User: The bacterial mRNA interferase YafQ has a largely helical surface where aromatic and aliphatic side chains lie among lysines, glutamates and small polar residues. How can a nanobody cover the greasy parts while satisfying the polar ones?

Target: MLRITYHNRFKKDFKKAKSRGLNMSHLNEVITMLAEEQPLPAKYREHSLTGNYKGFLECHVEPDWLLIYERRSDELILLLYRTGTHSDLF

Starting nanobody: QLQLVESGGGLVQAGGSMRLSCAASRNILKYEMGWHRQAPGKQRELVAKINLDFPDYADSVKGRFTISRDNTKNTVYLQMNSLKVEDTAVYYCAADDHSRGVTYWGQGTQVTVSS

Folding the sequences together gives this model.
């Protein structure tokens, strides 16, 4: 299982998502699959990002709820960078 | 399904410290983990909860108690410092599966704080 680390921006994003009443269990299920290195089901639409997020991956916890992360497989680390709506993150 | 086993309870003097452990039978990353307590003649109350590594505490224990988790050992801890007689209770570990609306409970461990 990868070690989960959190960027300071993710900590703020997490609190914001919780305060909005989003179903945080959906996020936890996706993070669990990522940390266990399980392939994500296609519905989560994992893909690489470009531009300001170059080097990061993105998936859709829900259609307008994104998770941005990096796998540092050589260090066995999962870095959680951002989460939120498209409007929040772009 | 998910089994939770508490340990670490016992007798402690007021002002002392104690650490509770809750061992889970499987990976706990997806659950909101928590500690509840029930004193004699009182209702069970939330003490602390943790989602990922982000804790929340009851006002009565803030600054004295710390909840933490070790996902590699499937274990949740409650570090209790500056203990008071009113902290005397049976402490229960809980795992909330909010996606299924189910809570799993341990059997509890007694904590007794003597003056």
């Amino acid at each position: 299982m990868l070690r989960i680390t959190y960027h300071n921006r993710f900590k703020k994003d997490f609190k914001k998502a919780k305060s909005r009443g989003l179903n945080m269990s959906h996020l936890n299920e996706v993070i669990t699959m990522l940390a266990e290195e399980q392939p994500l089901p296609a519905k989560y639409r994992e893909h690489s990002l470009t531009g300001n997020y170059k080097g990061f991956l993105e998936c859709h916890v829900e259609p307008d709820w994104l998770l941005i992360y990096e796998r540092r497989s050589d260090e066995l680390i999962l870095l959680l960078y951002r989460t939120g709506t498209h409007s929040d993150l772009f | 399904q998910l089994q939770l086993v508490e340990s670490g309870g016992g007798l402690v003097q007021a002002g002392g410290s104690m650490r509770l452990s809750c061992a889970a039978s499987r990976n706990i990353l997806k659950y909101e983990m928590g500690w509840h307590r029930q004193a004699p003649g009182k209702q069970r109350e939330l003490v602390a909860k943790i989602n990922l590594d982000f804790p929340d505490y009851a006002d009565s224990v803030k600054g004295r108690f710390t909840i933490s988790r070790d996902n590699t050992k499937n274990t949740v801890y409650l570090q209790m410092n500056s203990l008071k007689v009113e902290d005397t209770a049976v402490y229960y570990c809980a795992a909330d599966d909010h996606s299924r609306g189910v809570t799993y409970w341990g059997q509890g461990t007694q904590v007794t704080v003597s003056s």

Expert: It has to match both shape and chemistry, since a buried polar group needs a partner to replace the water it loses. The structures and binding effects discussed here are computed predictions, not experimental results. Numbering is sequential along each chain and follows no antibody scheme.

User: With the starting design as the current lead, what does L29->M + L52->H + S99->G do?

Expert: It comes out far behind in the prediction. In the lead, L29 in CDR1 rests on target I4 and T32, L52 in CDR2 meets target Y6, F14 and N28, and S99 in CDR3 hydrogen-bonds to target E29. The variant cannot be placed reliably. A polar histidine may suit the aromatic patch poorly, but any of these substitutions could be responsible.

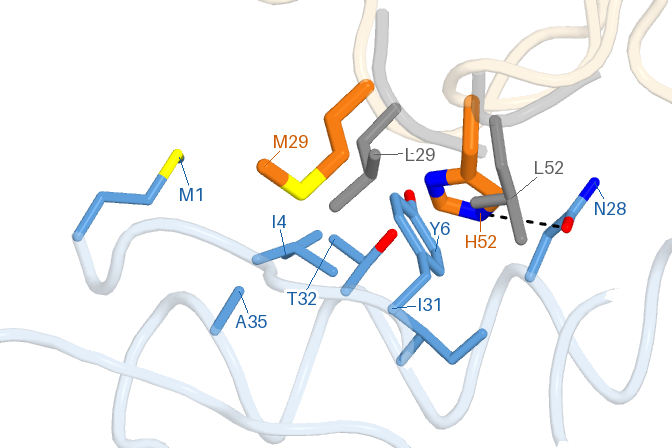
L29->M and L52->H near target I4, Y6, N28 and T32, with old side chains gray, new ones orange and target residues blue. In every panel, a dashed line is a polar contact in that particular model; some don't hold up in repeat predictions, and the text doesn't count them.

User: What about L29->I + F54->E + D56->T?

Expert: This is expected to be a much weaker binder, with no dependable pose. In the lead's CDR2, F54 nestles among target Y6, F10, K11 and F14, while D56 forms a salt bridge with target K18. Glutamate would bring charge into mostly aromatic surroundings, and threonine cannot keep the bridge. Both plausibly hurt, as might the altered branching at binder position 29.

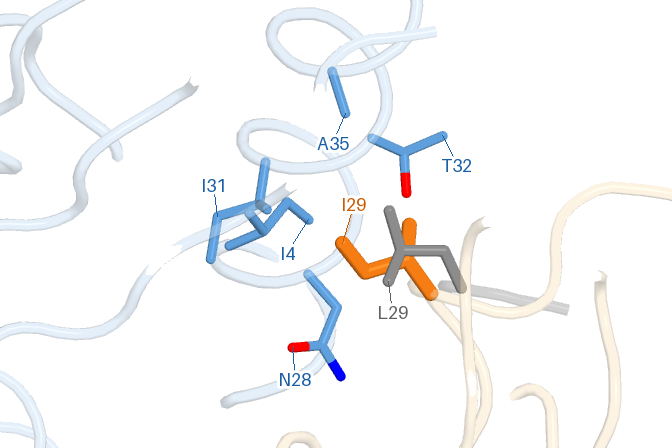
L29->I beside target I4, I31 and T32.

User: And N51->F alone?

Expert: The prediction puts it far behind. Binder N51, in CDR2, touches target F14 and hydrogen-bonds to target N28. Phenylalanine gives up that bond and may be too bulky for the space, although there is no trustworthy bound arrangement to confirm this.

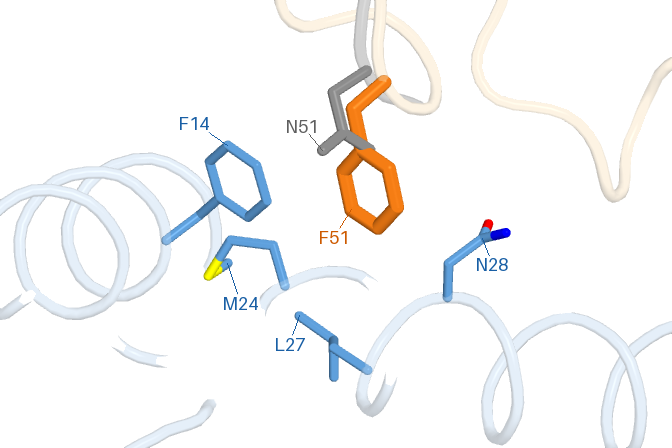
N51->F among target F14, M24, L27 and N28.

User: How does K30->P + N51->I + H98->K fare?

Expert: It comes out ahead in the prediction and becomes the current lead. Binder K30 only grazes target N28 and T32, whereas P30 sits against T32 and makes a backbone hydrogen bond to N28, as does its neighbor L29. I51 trades asparagine's contacts for packing on target M24 and N28. In CDR3, K98 leans on target S25, which histidine hardly reaches. Binder L52 loses its packing on target Y6.

Proline may steady CDR1, and isoleucine may offer nonpolar surface at a size that fits where phenylalanine does not. The credit cannot be divided among the substitutions.

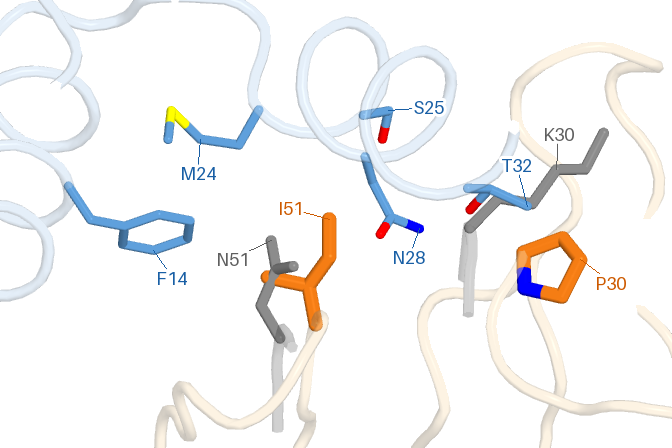
N51->I and K30->P with target F14, M24, N28 and T32.

User: What happens with T103->S on that lead?

Expert: Predicted binding is essentially unchanged, so T103 stays. Neither side chain at this CDR3 position keeps in contact with the target, which probably explains why losing a methyl group matters so little.

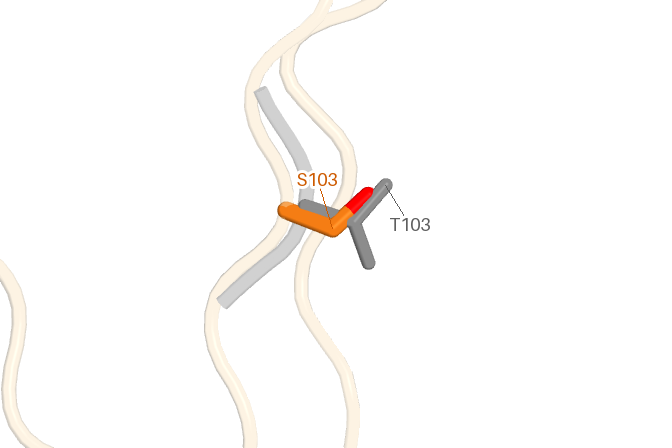
T103->S, with no target residue near enough to draw.

User: And L29->N + P30->N + P55->W?

Expert: A much weaker binder is expected, and no convincing complex emerges. The asparagines put polar amides where binder L29 covers target I4 and T32 and P30 adjoins T32, and the loop loses proline's rigidity. P55 has no lasting target contact, but replacing it could reshape CDR2 next to F54.

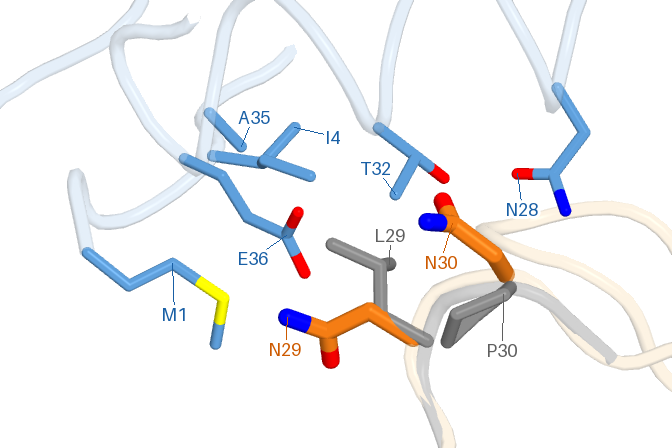
L29->N and P30->N laid onto the lead's pose, near target I4, N28 and T32.

User: What does V102->L do?

Expert: It comes out about level in the prediction, and the lead keeps V102. Valine and leucine alike lack a steady target contact from this part of CDR3, so the extra carbon appears to have nothing to engage.

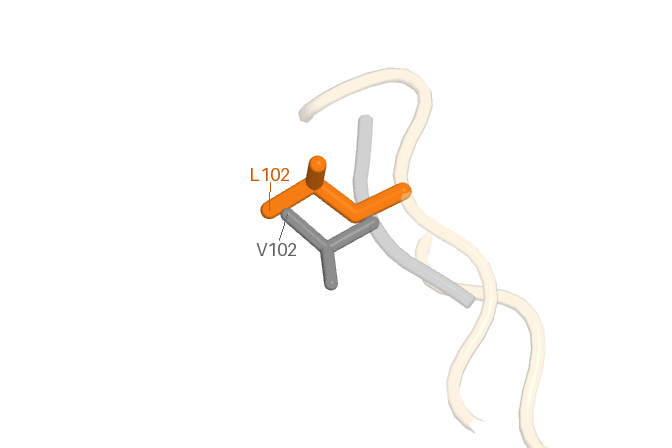
V102->L, with no target residue within drawing distance.

User: How about F54->N + D56->Y + S99->K?

Expert: This variant falls far behind in the prediction, with no reliable placement. It removes both the ring lodged among the target's aromatics and the charge paired with target K18. Binder S99 only brushes target E29 in this lead. Lysine could attract that glutamate, but any such benefit seems insufficient.

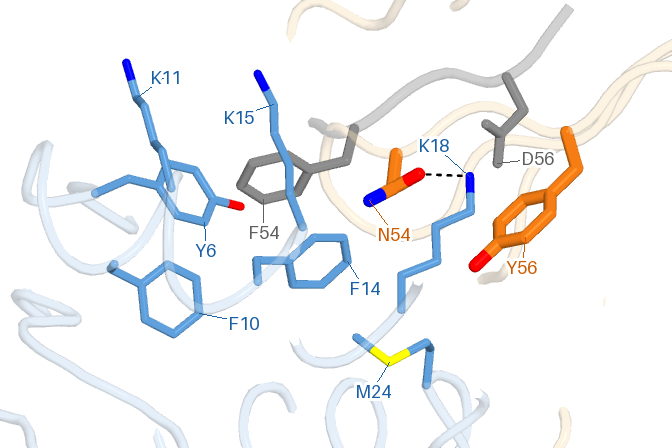
F54->N and D56->Y facing target Y6, F10, F14 and K18.

User: And F54->V + K98->I + S99->H?

Expert: It is expected to bind much more weakly. Valine is nonpolar but probably too short to span target Y6, F10, K11 and F14 as F54 does. The other substitutions alter CDR3 beside target S25 and E29. With the pose uncertain and several residues changed, the cause remains open.

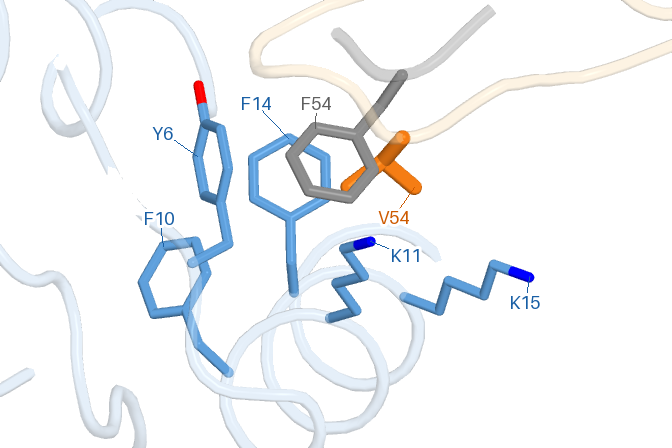
F54->V beside target Y6, F10, K11 and F14.

User: What comes of N27->W + L29->H + L52->V?

Expert: The prediction leaves it far behind, without a credible bound structure. In the lead, N27 of CDR1 hydrogen-bonds to target E36, L29 covers target I4 and T32, and L52 lies against target N28 and I31. Tryptophan may disrupt the hydrogen bond, while a more polar histidine and a shorter valine may each loosen the packing.

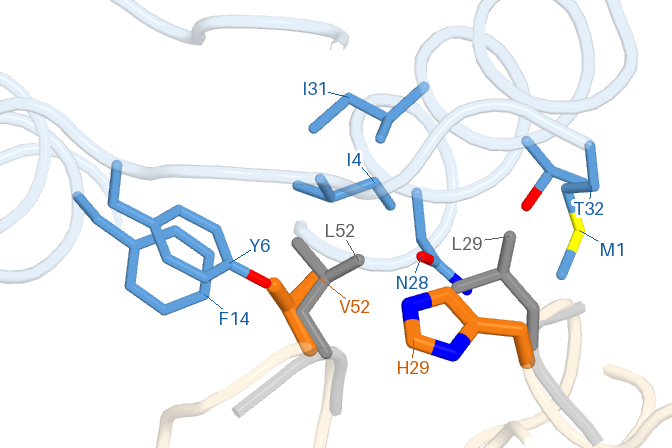
L29->H and L52->V overlaid on the lead's pose, with target I4, N28, I31 and T32.

User: What about Y31->K + I51->R + L52->F?

Expert: Expected binding is much weaker, and the variant finds no clear position on the target. Arginine puts a long, charged side chain where binder I51 meets target M24 and N28, and phenylalanine may overfill the space of L52. Binder Y31 only skims target N28, so its contacts say little about the lysine's effect.

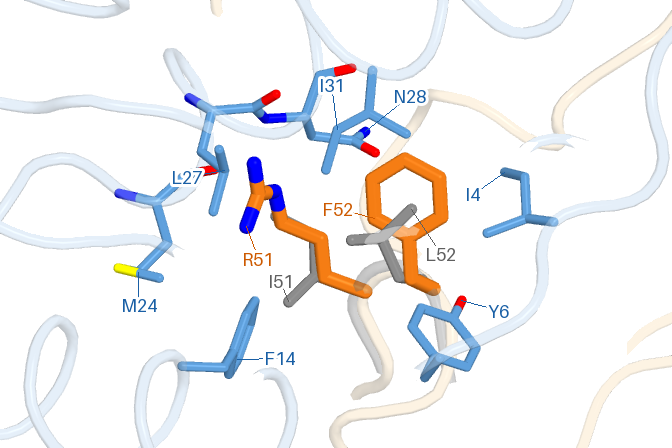
L52->F and I51->R laid onto the lead's pose, near target F14, M24, N28 and I31.

User: And F54->Y by itself?

Expert: It comes out far behind in the prediction. The only addition is a hydroxyl on the ring that sits among target Y6, F10, K11 and F14, yet the complex can no longer be modelled with confidence. The likely reading is that this pocket lacks either room or a hydrogen-bond partner at the ring's tip. Here the loss traces to binder position 54 alone.

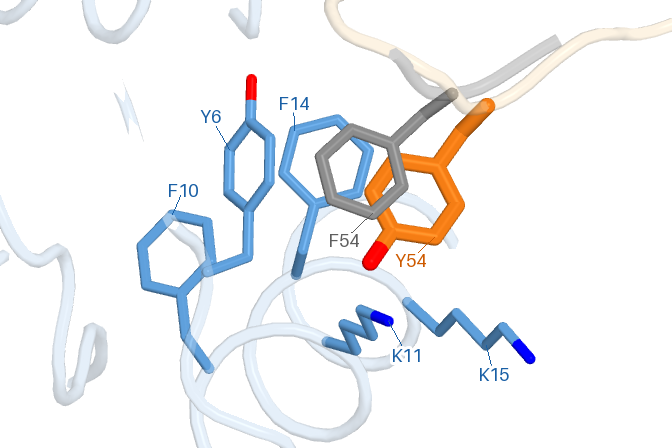
F54->Y among target Y6, F10, K11 and F14.

User: How does D96->E + D97->N + V102->L do?

Expert: It is expected to be a stronger binder, and all three substitutions enter the current lead. Neither CDR3 aspartate has a steady target contact beforehand. Now N97 hydrogen-bonds to target E29, E96 just reaches target S25, and L102 still has no lasting contact. Binder K98 exchanges its packing on target S25 for a backbone hydrogen bond, and S99 gains hydrogen bonds to target N23 and the backbone of target H26.

Replacing a negative charge with a hydrogen-bond donor near a glutamate makes chemical sense, although no variant isolates it. The level result for V102->L alone points toward the other two substitutions.

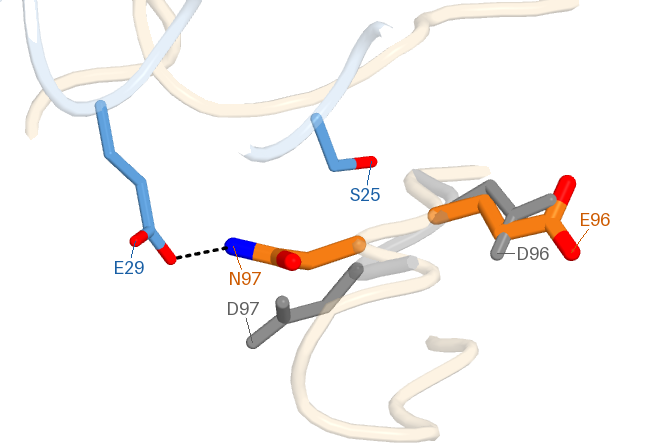
D97->N and D96->E near target S25 and E29, with the old binder laid onto the new pose.

User: What about L29->F + Y31->F + K98->Y?

Expert: This lands far behind the current lead in the prediction, with no settled pose. A ring may crowd the spot where binder L29 meets target I4 and T32. Binder Y31 hardly touches the target, and K98 holds target S25 by a backbone hydrogen bond that tyrosine could in principle keep, so those contacts offer no clear explanation.

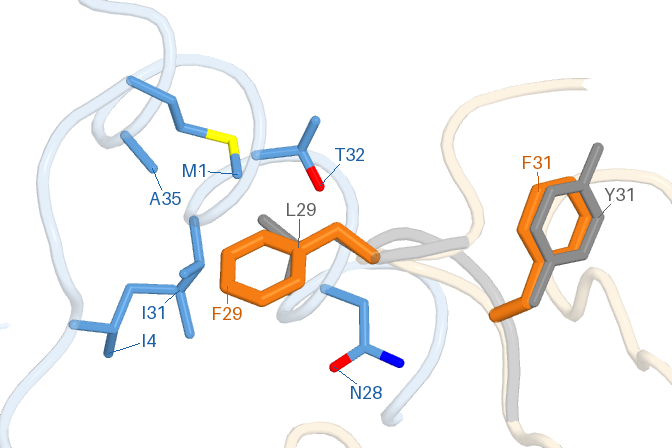
L29->F and Y31->F overlaid on the lead's pose, beside target I4, N28 and T32.

User: And S99->N alone?

Expert: It comes out ahead in the prediction and is carried forward. Serine hydrogen-bonds to target N23 and the H26 backbone. Asparagine gives up the backbone bond but keeps the bond to N23, adds one to target E29, and lies against target S25, H26 and E29. Binder R100 also settles against E29. The longer amide, which both donates and accepts hydrogen bonds, seems to bridge this polar patch better than a hydroxyl.

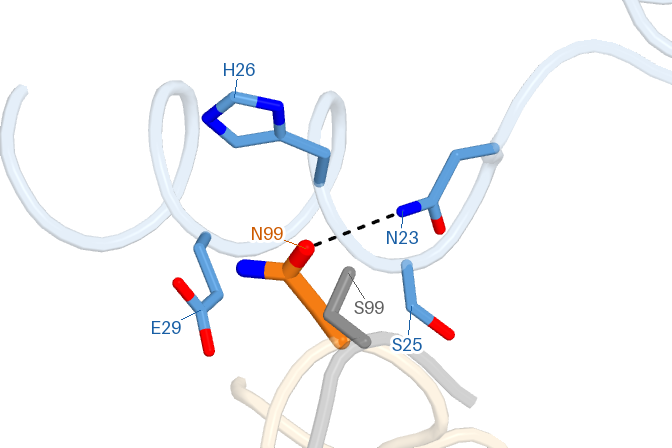
S99->N with target N23, S25, H26 and E29.

User: What does Y31->F + F54->I + N97->S do?

Expert: It is expected to be a much weaker binder, so the lead stands. I54 retains packing on target F14 but loses Y6, F10 and K11. S97 drops the hydrogen bond to target E29 and merely grazes target S25, while F31 skims target N28 much as tyrosine does. Binder K49 also comes close to the like-charged target K18. These costs apparently outweigh a new backbone hydrogen bond between binder N99 and target S25.

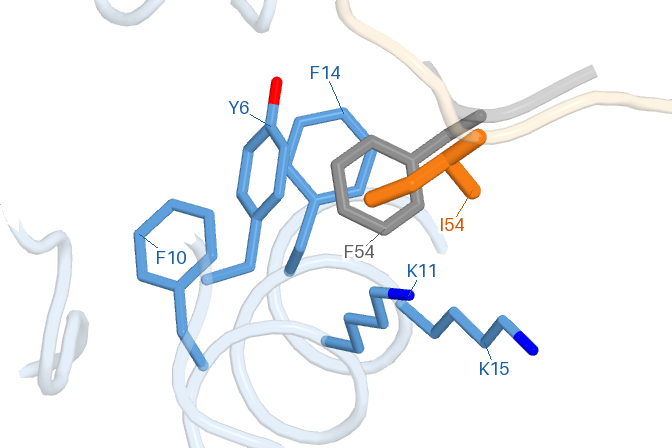
F54->I facing target Y6, F10, K11 and F14.

User: Which design is best overall, and what does this target want from a binder?

Expert: The best carries K30->P + N51->I + D96->E + D97->N + H98->K + S99->N + V102->L. It comes out far ahead of the start in the prediction, with a confidently modelled interface.

Its sequence: QLQLVESGGGLVQAGGSMRLSCAASRNILPYEMGWHRQAPGKQRELVAKIILDFPDYADSVKGRFTISRDNTKNTVYLQMNSLKVEDTAVYYCAAENKNRGLTYWGQGTQVTVSS

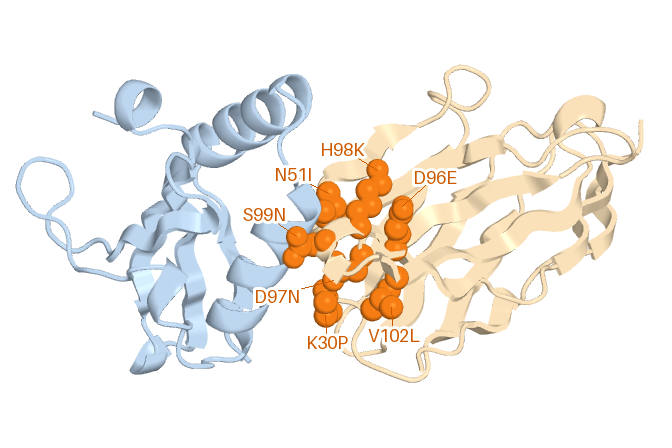
The whole final complex, with the target pale blue, the binder pale orange and side chains that differ from the start as orange spheres.

The predictions favor a closely fitted nonpolar core. Its clearest requirement is phenylalanine at binder position 54, against target Y6, F10, K11 and F14. Around it go medium-sized aliphatic side chains: I51 on target F14 and M24, L52 on target Y6, F14 and I31, and L29 on target I4 and T32, with P30 alongside. The evidence for the leucines is less direct, since they change only in combinations.

At the rim, the predictions favor matched polar partners. Binder N27 and D53 hydrogen-bond to target E36 and Y6 respectively, and D56 pairs with target K18. In CDR3, neutral amides at 97 and 99 engage target E29, with N99 also reaching target N23. K98 makes a backbone hydrogen bond with target S25, and R100 forms a salt bridge with target E29.

They argue against tyrosine at binder position 54 and phenylalanine at 51, and more tentatively against shrinking, enlarging or adding polarity to the core residues. Conservative substitutions at 102 and 103, away from the interface, make little predicted difference.